Phe121 of the target, an aromatic residue on a strand just after a short loop, lay against five side chains of the starting binder. The target was the 3-hydroxyacyl-[acyl-carrier-protein] dehydratase FabZ from the Terrabacteria group, an enzyme of bacterial fatty acid synthesis, and the binder was a helical miniprotein of 92 residues.

Target sequence: MTETIHTTGEIEALIPHRWPFLLVDRIIEYDATAKRIVGIKGVTATEWFFQGHFPGLPVMPGVMQVEALAQTMAVFVAKQPGFGDRIGLFAGIDDCRFKRVVSPGDTLRLEVTMDKLGSRFGRGRAVASVDGEVACEATLSFVIPPAGVLR

Starting binder sequence: SEAARRDVKLSIERFKEILRLIKKAKQEDLKGIIADLKKYKGEAKSKYIKLMFQFILDLVQDLYGMGFVEKDKVIVEHAINSFINTLQHKLQ

Computed backbone of the complex, before any changes:
């Protein structure tokens, strides 16, 4: 059985995202030294975005895959000393490619490895895959404002 | 107050100056930018403006320590522009 590092409830204690915009179900790998984290999201037929994307042809939007990767990155950041309840805001999405369709019944493996992580920003390589096939990859960067100044 | 308004106007100009310097900066230019940010933080009157300068200072100091590259500029520029926009709204 794959070991769960963080349950959904523990993720909710680390990042502010909630249904219907919480897109990471579990954390299954975490390595602070390698700056690496892996999350899991089950993609079900009941996802709210399938109602409009697309009627009669459920396809997970690419931008929702990017968001799931960003939330996985946010969990990594929230686990670092001094970051706990801060909110990261996107600063960039670079070299983003979508390589296969993600459909109901798929399980996304959400891998993030941080390239740079400072007190006020982070950047990492993010890869979402289904059954070992890359579905989405991108470089994600964000800023982490001080508590009480910005969101 | 008029003093508070002057503090905001000066700080906008100082953020614009830092923005210009970041756009052209290489790693070796960051020490001077760090010194400017420390000075501007110290001279700002508003606690909110001091926090804004401290945020940029933290960003630039971290980037200096990790090795500053071209793709890092967008992170600093985005933050500075957000602060300029916020301060400009305070003048209206």
């Amino acid at each position: 059985m794959t070991e769960t590092i963080h349950t959904t409830g523990e993720i909710e204690a680390l990042i502010p995202h909630r249904w219907p915009f919480l897109l990471v179900d579990r954390i299954i790998e975490y390595d602070a030294t390698a700056k690496r984290i892996v999350g899991i999201k089950g993609v079900t037929a009941t996802e709210w975005f399938f109602q409009g994307h697309f009627p009669g042809l459920p396809v997970m939007p690419g931008v929702m895959q990017v968001e799931a990767l960003a939330q996985t990155m946010a969990v990594f950041v929230a686990k670092q000393p001094g970051f706990g309840d801060r909110i990261g805001l996107f600063a960039g999405i670079d070299d983003c490619r979508f390589k296969r369709v993600v459909s109901p019944g798929d399980t996304l493996r959400l891998e993030v490895t941080m390239d740079k992580l400072g007190s006020r920003f982070g950047r990492g390589r993010a890869v979402a895959s289904v059954d070992g096939e890359v579905a989405c990859e991108a470089t994600l960067s964000f800023v982490i404002p001080p508590a009480g100044v910005l969101r | 107050s008029e003093a508070a308004r002057r503090d905001v106007k000066l700080s906008i100009e100082r953020f614009k100056e830092i923005l210009r310097l970041i756009k052209k900066a290489k790693q070796e230019d960051l020490k001077g930018i760090i010194a400017d940010l420390k000075k501007y933080k110290g001279e700002a009157k508003s606690k909110y403006i001091k926090l804004m300068f401290q945020f940029i200072l933290d960003l630039v100091q971290d980037l200096y320590g990790m090795g500053f590259v071209e793709k890092d500029k967008v992170i600093v520029e985005h933050a500075i522009n957000s602060f300029i926009n916020t301060l400009q709204h305070k003048l209206q």

All structures were modelled, and every statement about binding is a prediction drawn from them, not a measurement. The binder met the target with helices 3 and 4 and the loop between them. Each candidate carried one substitution and was compared with the baseline, the best design up to that point.

The first candidate, Tyr48→Arg, replaced a helix 3 residue with no steady target contact. It was predicted to bind more tightly and became the baseline. The arginine hydrogen-bonded to the backbone of target Gly148 and Val149, which probably helped secure the target's C-terminal tail.

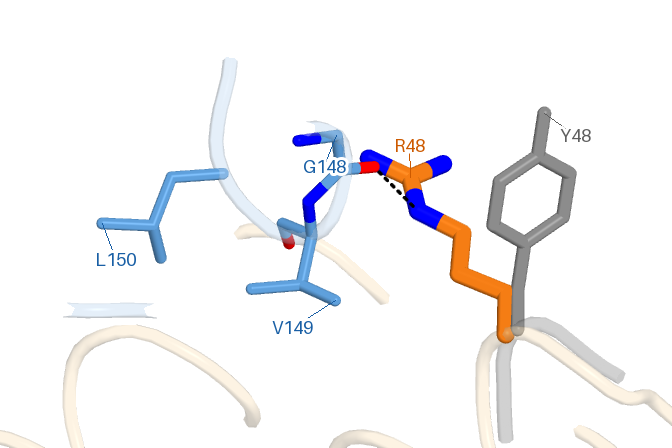
Tyr48→Arg beside target Gly148, Val149 and Leu150, with the old side chain in gray, the new one in orange and target residues in blue. The close-ups each come from a single predicted structure, whose polar contacts are dashed; the text follows the consensus of the predictions, so the two can differ.

Leu63→Val shortened a helix 3 side chain that rested on target Phe121. The substitution was predicted to be deleterious. No reliable pose emerged, but the shorter, β-branched valine may have failed to reach the ring.

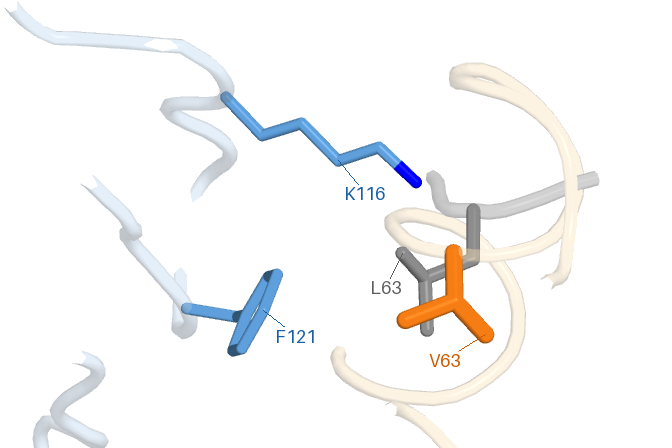
Leu63→Val with target Lys116 and Phe121.

One turn earlier, Leu59→Phe enlarged a residue lying against target Arg120 and Phe121. This candidate was predicted to bind worse. Phenylalanine kept both partners and several contacts appeared elsewhere, but binder His78 lost a hydrogen bond to the backbone of target Phe90. The bulkier ring may have shifted how the binder sat.

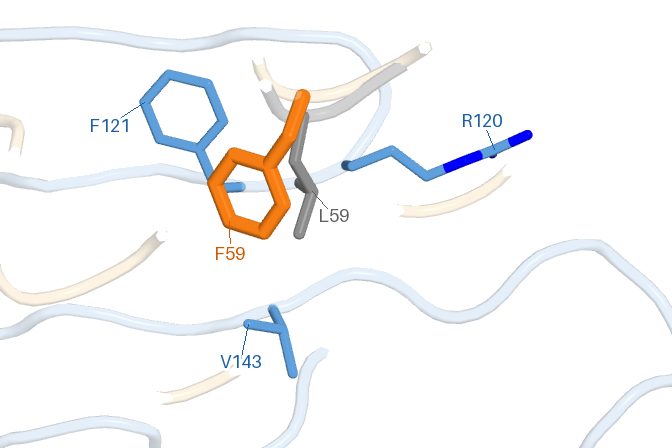
Leu59→Phe with target Arg120, Phe121 and Val143.

Asp72→Tyr replaced the helix 4 carboxylate that formed salt bridges with target Lys116 and Arg123. Predicted binding was far weaker, and the complex could not be modelled with confidence. A large neutral ring was presumably a poor replacement for a compact negative charge between two basic side chains.

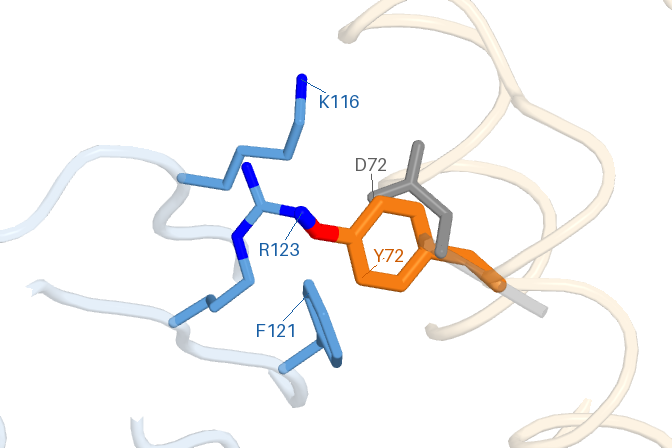
Asp72→Tyr with target Lys116, Phe121 and Arg123.

In the loop between the helices, Val69→Asp altered a residue that only grazed target Lys116. The substitution was predicted to be neutral and was not kept. The aspartate formed salt bridges with target Lys116 and Arg123, while binder Phe55 gained target Val143 and binder His78 lost its hydrogen bond. Since binder Asp72 already paired with both basic residues, a second acid may have had little to add.

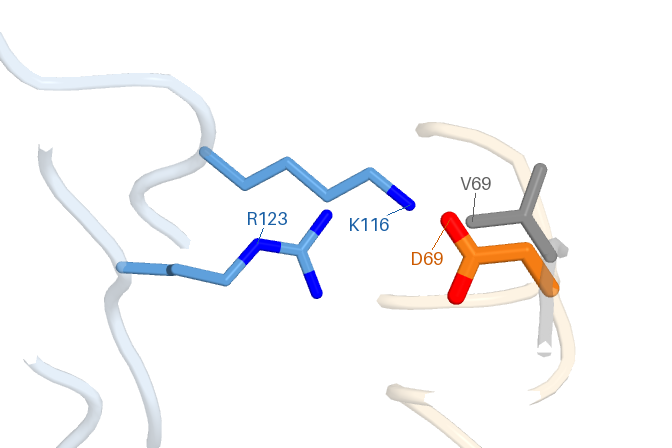
Val69→Asp with target Lys116 and Arg123.

Ile75→Val removed one carbon from a helix 4 residue touching target Phe121. Predicted binding was about the same, and isoleucine stayed. Valine still met Phe121 and also touched target Val143, suggesting that either branched side chain could fill this space.

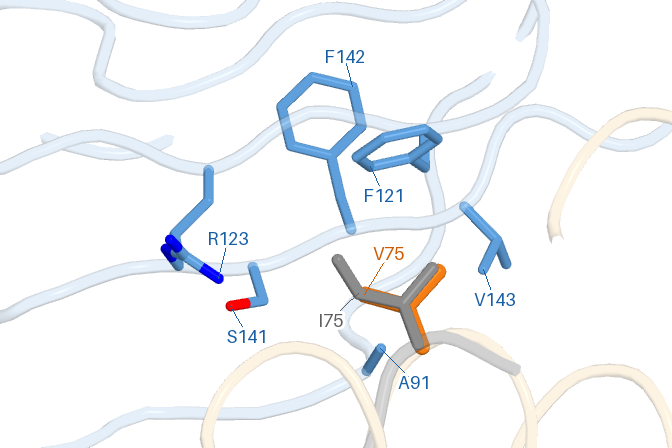
Ile75→Val amid target residues including Phe121, Ser141 and Val143.

At the end of helix 3, Met66→Trp exchanged a residue that lay across target Lys116 and Phe121. The candidate was predicted to bind far worse and gave no trustworthy pose. A rigid indole may not have fitted where the slender, flexible methionine did.

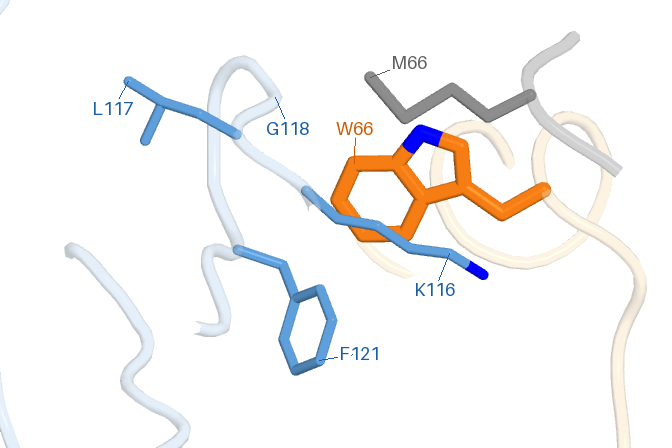
Met66→Trp with target Lys116, Leu117, Gly118 and Phe121.

Leu63→Ala cut the leucine resting on target Phe121 back to a methyl group. It was predicted to be strongly deleterious, more so than valine had been. Again no dependable pose was obtained, but the trend suggested that the penalty grew as nonpolar bulk was withdrawn from the ring.

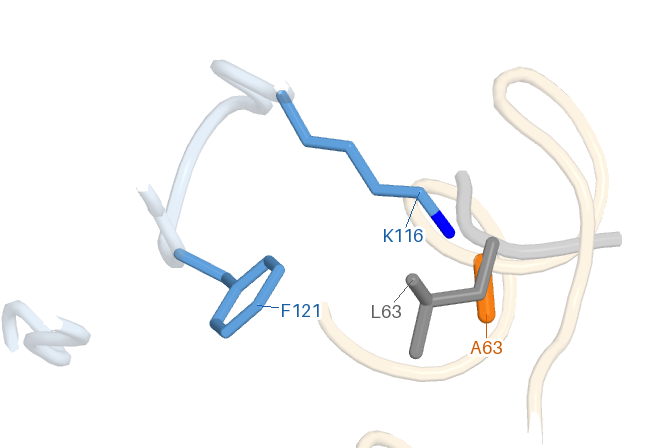
Leu63→Ala with target Lys116 and Phe121.

His78→Phe changed a helix 4 residue that touched target Ala91 and hydrogen-bonded to the backbone of target Phe90. This substitution was predicted to be beneficial and was carried forward. The phenyl ring lay against target Leu89, Ala91 and Val143, and binder Thr86 gained contact with target Leu150. Covering this nonpolar patch of the sheet appeared to be worth more than the hydrogen bond.

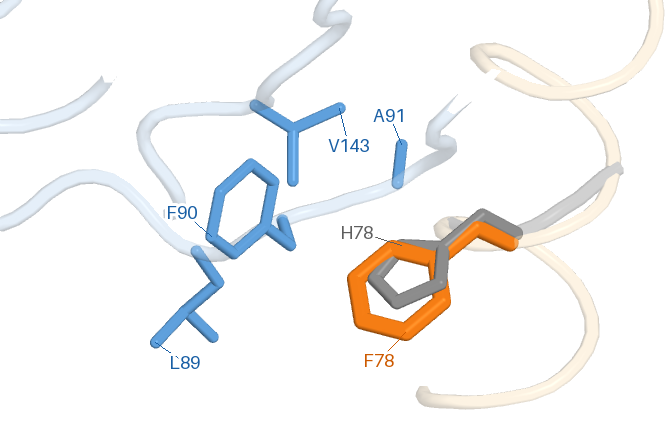
His78→Phe with target Leu89, Phe90, Ala91 and Val143.

Leu59→Ile put an isomer in place of the leucine beside target Arg120 and Phe121. The candidate was predicted to bind better and became the baseline. Isoleucine touched the same two residues, so the contacts did not explain the gain, although a closer fit of shape was possible.

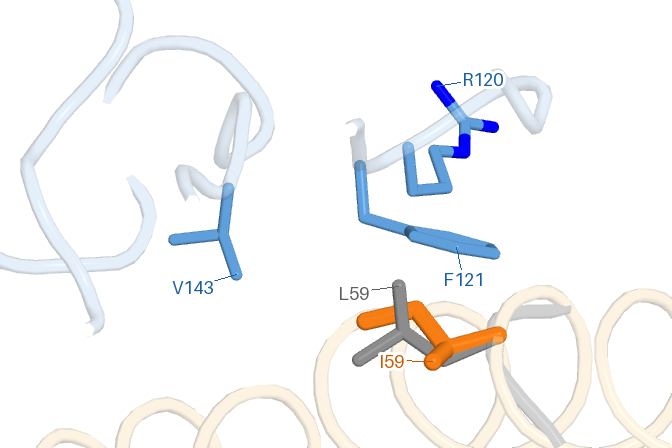
Leu59→Ile with target Arg120, Phe121 and Val143.

Met66→Thr placed a short polar side chain where methionine had spanned target Lys116 and Phe121. Weaker binding was predicted. Threonine merely brushed Lys116 and no longer reached Phe121, a loss that apparently outweighed a new contact between binder Arg48 and target Val149.

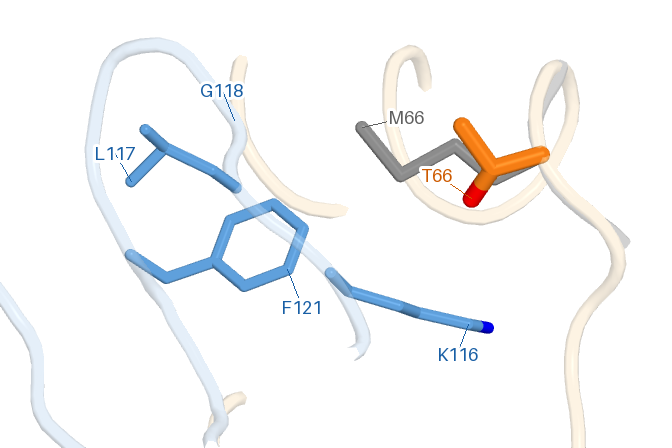
Met66→Thr with target Lys116, Leu117, Gly118 and Phe121.

Met66→Val replaced the same methionine with a short nonpolar residue. This candidate was predicted to bind far more weakly. Valine kept target Lys116 but lost Phe121, so hydrophobicity without reach seemed insufficient. Why it fared worse than threonine was not evident from the contacts.

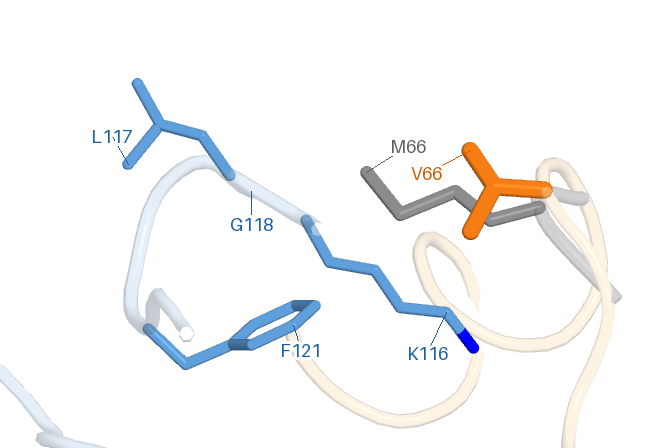
Met66→Val with target Lys116, Leu117, Gly118 and Phe121.

On helix 4, Thr86→Val swapped a hydroxyl for a methyl in a residue touching target Leu150. The effect was predicted to be neutral, and the baseline stood. Valine made the same contact, which suggested that the hydroxyl mattered little.

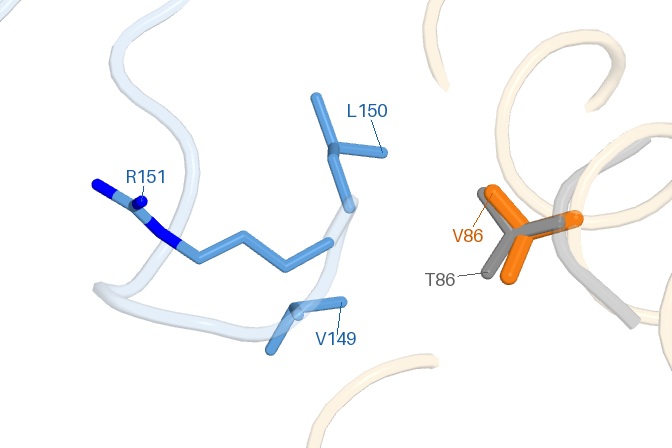
Thr86→Val with target Val149, Leu150 and Arg151.

Gln27→Asn shortened a helix 2 amide that had no lasting contact with the target. Predicted binding was essentially unchanged, and glutamine was retained. Asparagine made no steady contact either, as expected away from the interface.

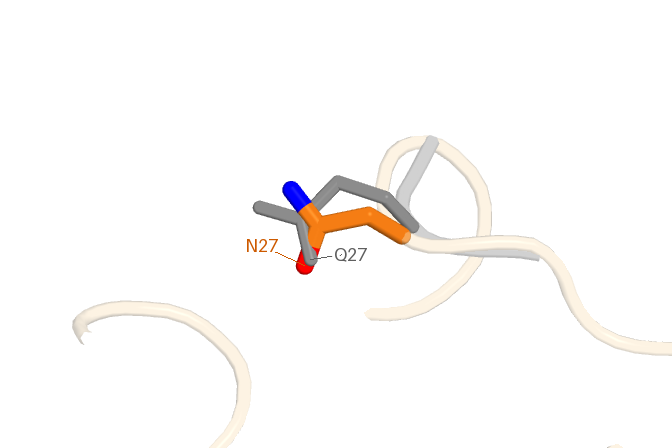
Gln27→Asn, with no target residue near enough to be drawn.

Val74→Ile lengthened a helix 4 residue that skimmed target Ala91, Gly92 and Ser141. The candidate was predicted to bind about as well as the baseline and was set aside. Isoleucine also came near target Asp94, but all its contacts remained glancing, probably too light to matter.

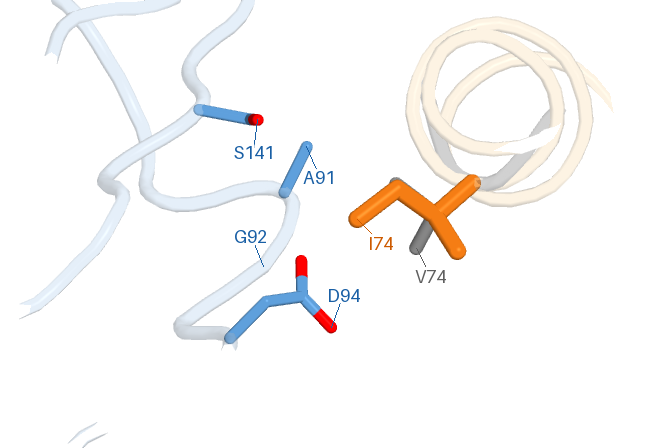
Val74→Ile with target Ala91, Gly92, Asp94 and Ser141.

Near the binder's C-terminus, Lys90→Arg altered a residue in marginal contact with target Arg151. It was predicted to be neutral and was not adopted. The contact stayed marginal and the charge stayed positive, which likely left this edge of the interface much as before.

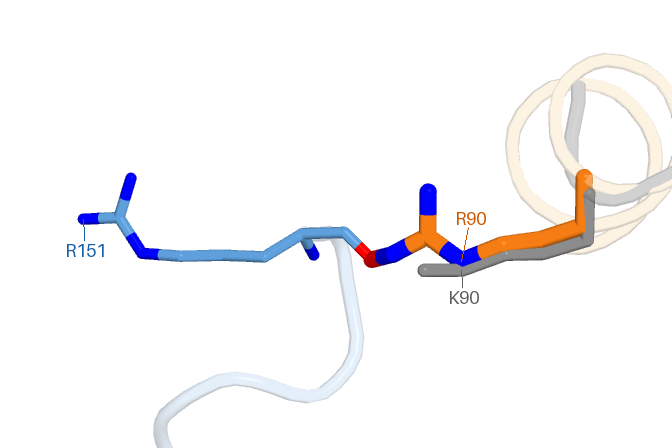
Lys90→Arg with target Arg151.

Ile59→Glu introduced an acid where isoleucine met target Arg120 and Phe121. The substitution was predicted to be deleterious. Glutamate touched both residues but formed no salt bridge with the arginine. The cost of partly burying a charge beside an aromatic ring may have exceeded any benefit from new contacts made by binder Lys71 and Val74.

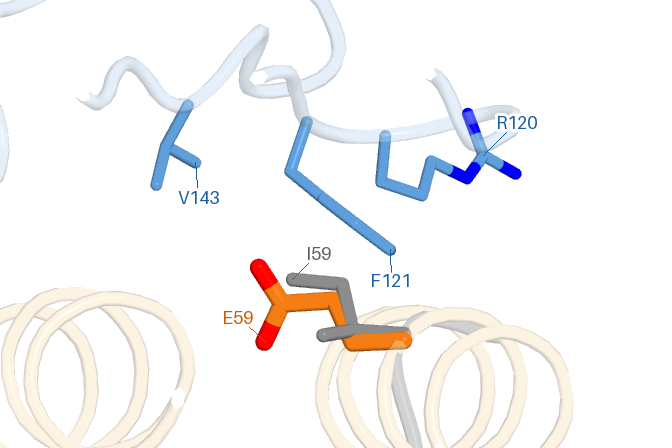
Ile59→Glu with target Arg120, Phe121 and Val143.

Phe83→Met replaced a helix 4 ring that lay against target Val149 and Leu150. The candidate was predicted to bind more tightly and became the baseline. Methionine kept only Val149, while binder Arg48, Phe55 and Asp62 gained contacts with target Arg151, Val143 and Gly118, respectively. Salt bridges from binder Asp58 to target Arg120 and from binder Lys71 to target Asp95 were lost. The flexible side chain may have let the surfaces settle together, though these mixed changes pointed to no single cause.

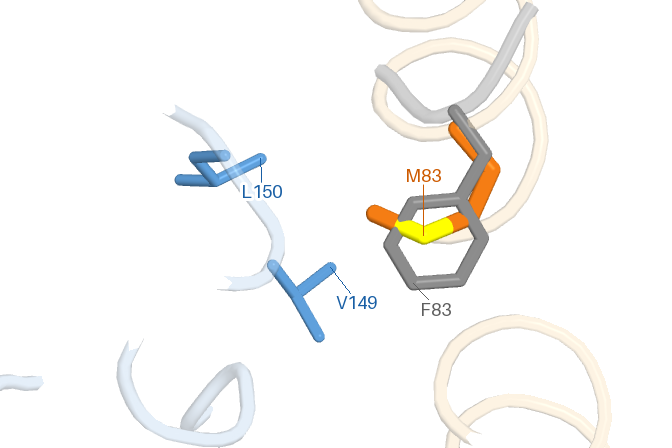
Phe83→Met with target Val149 and Leu150.

The best design overall combined Tyr48→Arg, Leu59→Ile, His78→Phe and Phe83→Met. It was predicted to bind far better than the starting design, and its interface was modelled with confidence.

Final binder sequence: SEAARRDVKLSIERFKEILRLIKKAKQEDLKGIIADLKKYKGEAKSKRIKLMFQFILDIVQDLYGMGFVEKDKVIVEFAINSMINTLQHKLQ

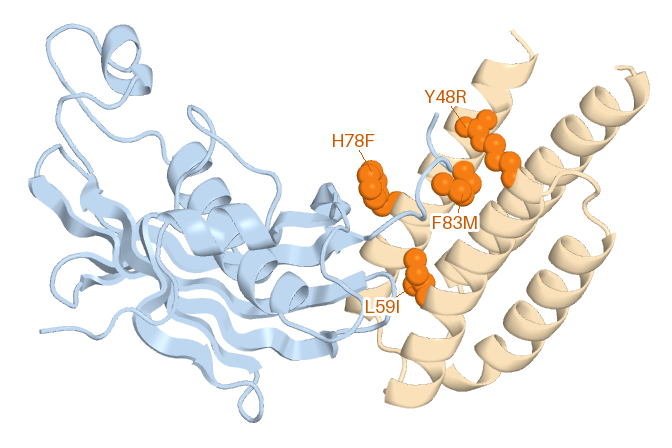
The whole final complex, with the target in pale blue, the binder in pale orange and the side chains that differ from the start as orange spheres.

Taken together, the predictions favored a binder that enclosed target Phe121 in nonpolar side chains of the proper size and reach. On the binder, that meant isoleucine at 59, leucine at 63, methionine at 66 and either isoleucine or valine at 75. They also favored aspartate at 72, paired with target Lys116 and Arg123, and phenylalanine at 78, over target Ala91 and Val143. Along the target's tail, the preferred binder residues were arginine at 48, donating hydrogen bonds to the backbone, and methionine at 83. Binder Phe55 lay along target Val143 to Pro146 and binder Asp62 hydrogen-bonded to target Ser119, but neither was varied, so their importance remained untested.

The predictions disfavored shorter side chains at binder positions 63 and 66, aromatic bulk at 59, 66 and 72, and an acid at 59. A second acid at 69 and conservative substitutions at the margins brought no expected gain. Additional contacts alone were a poor guide to predicted binding, which appeared to depend more on how well each side chain matched the shape and polarity of the surface beneath it.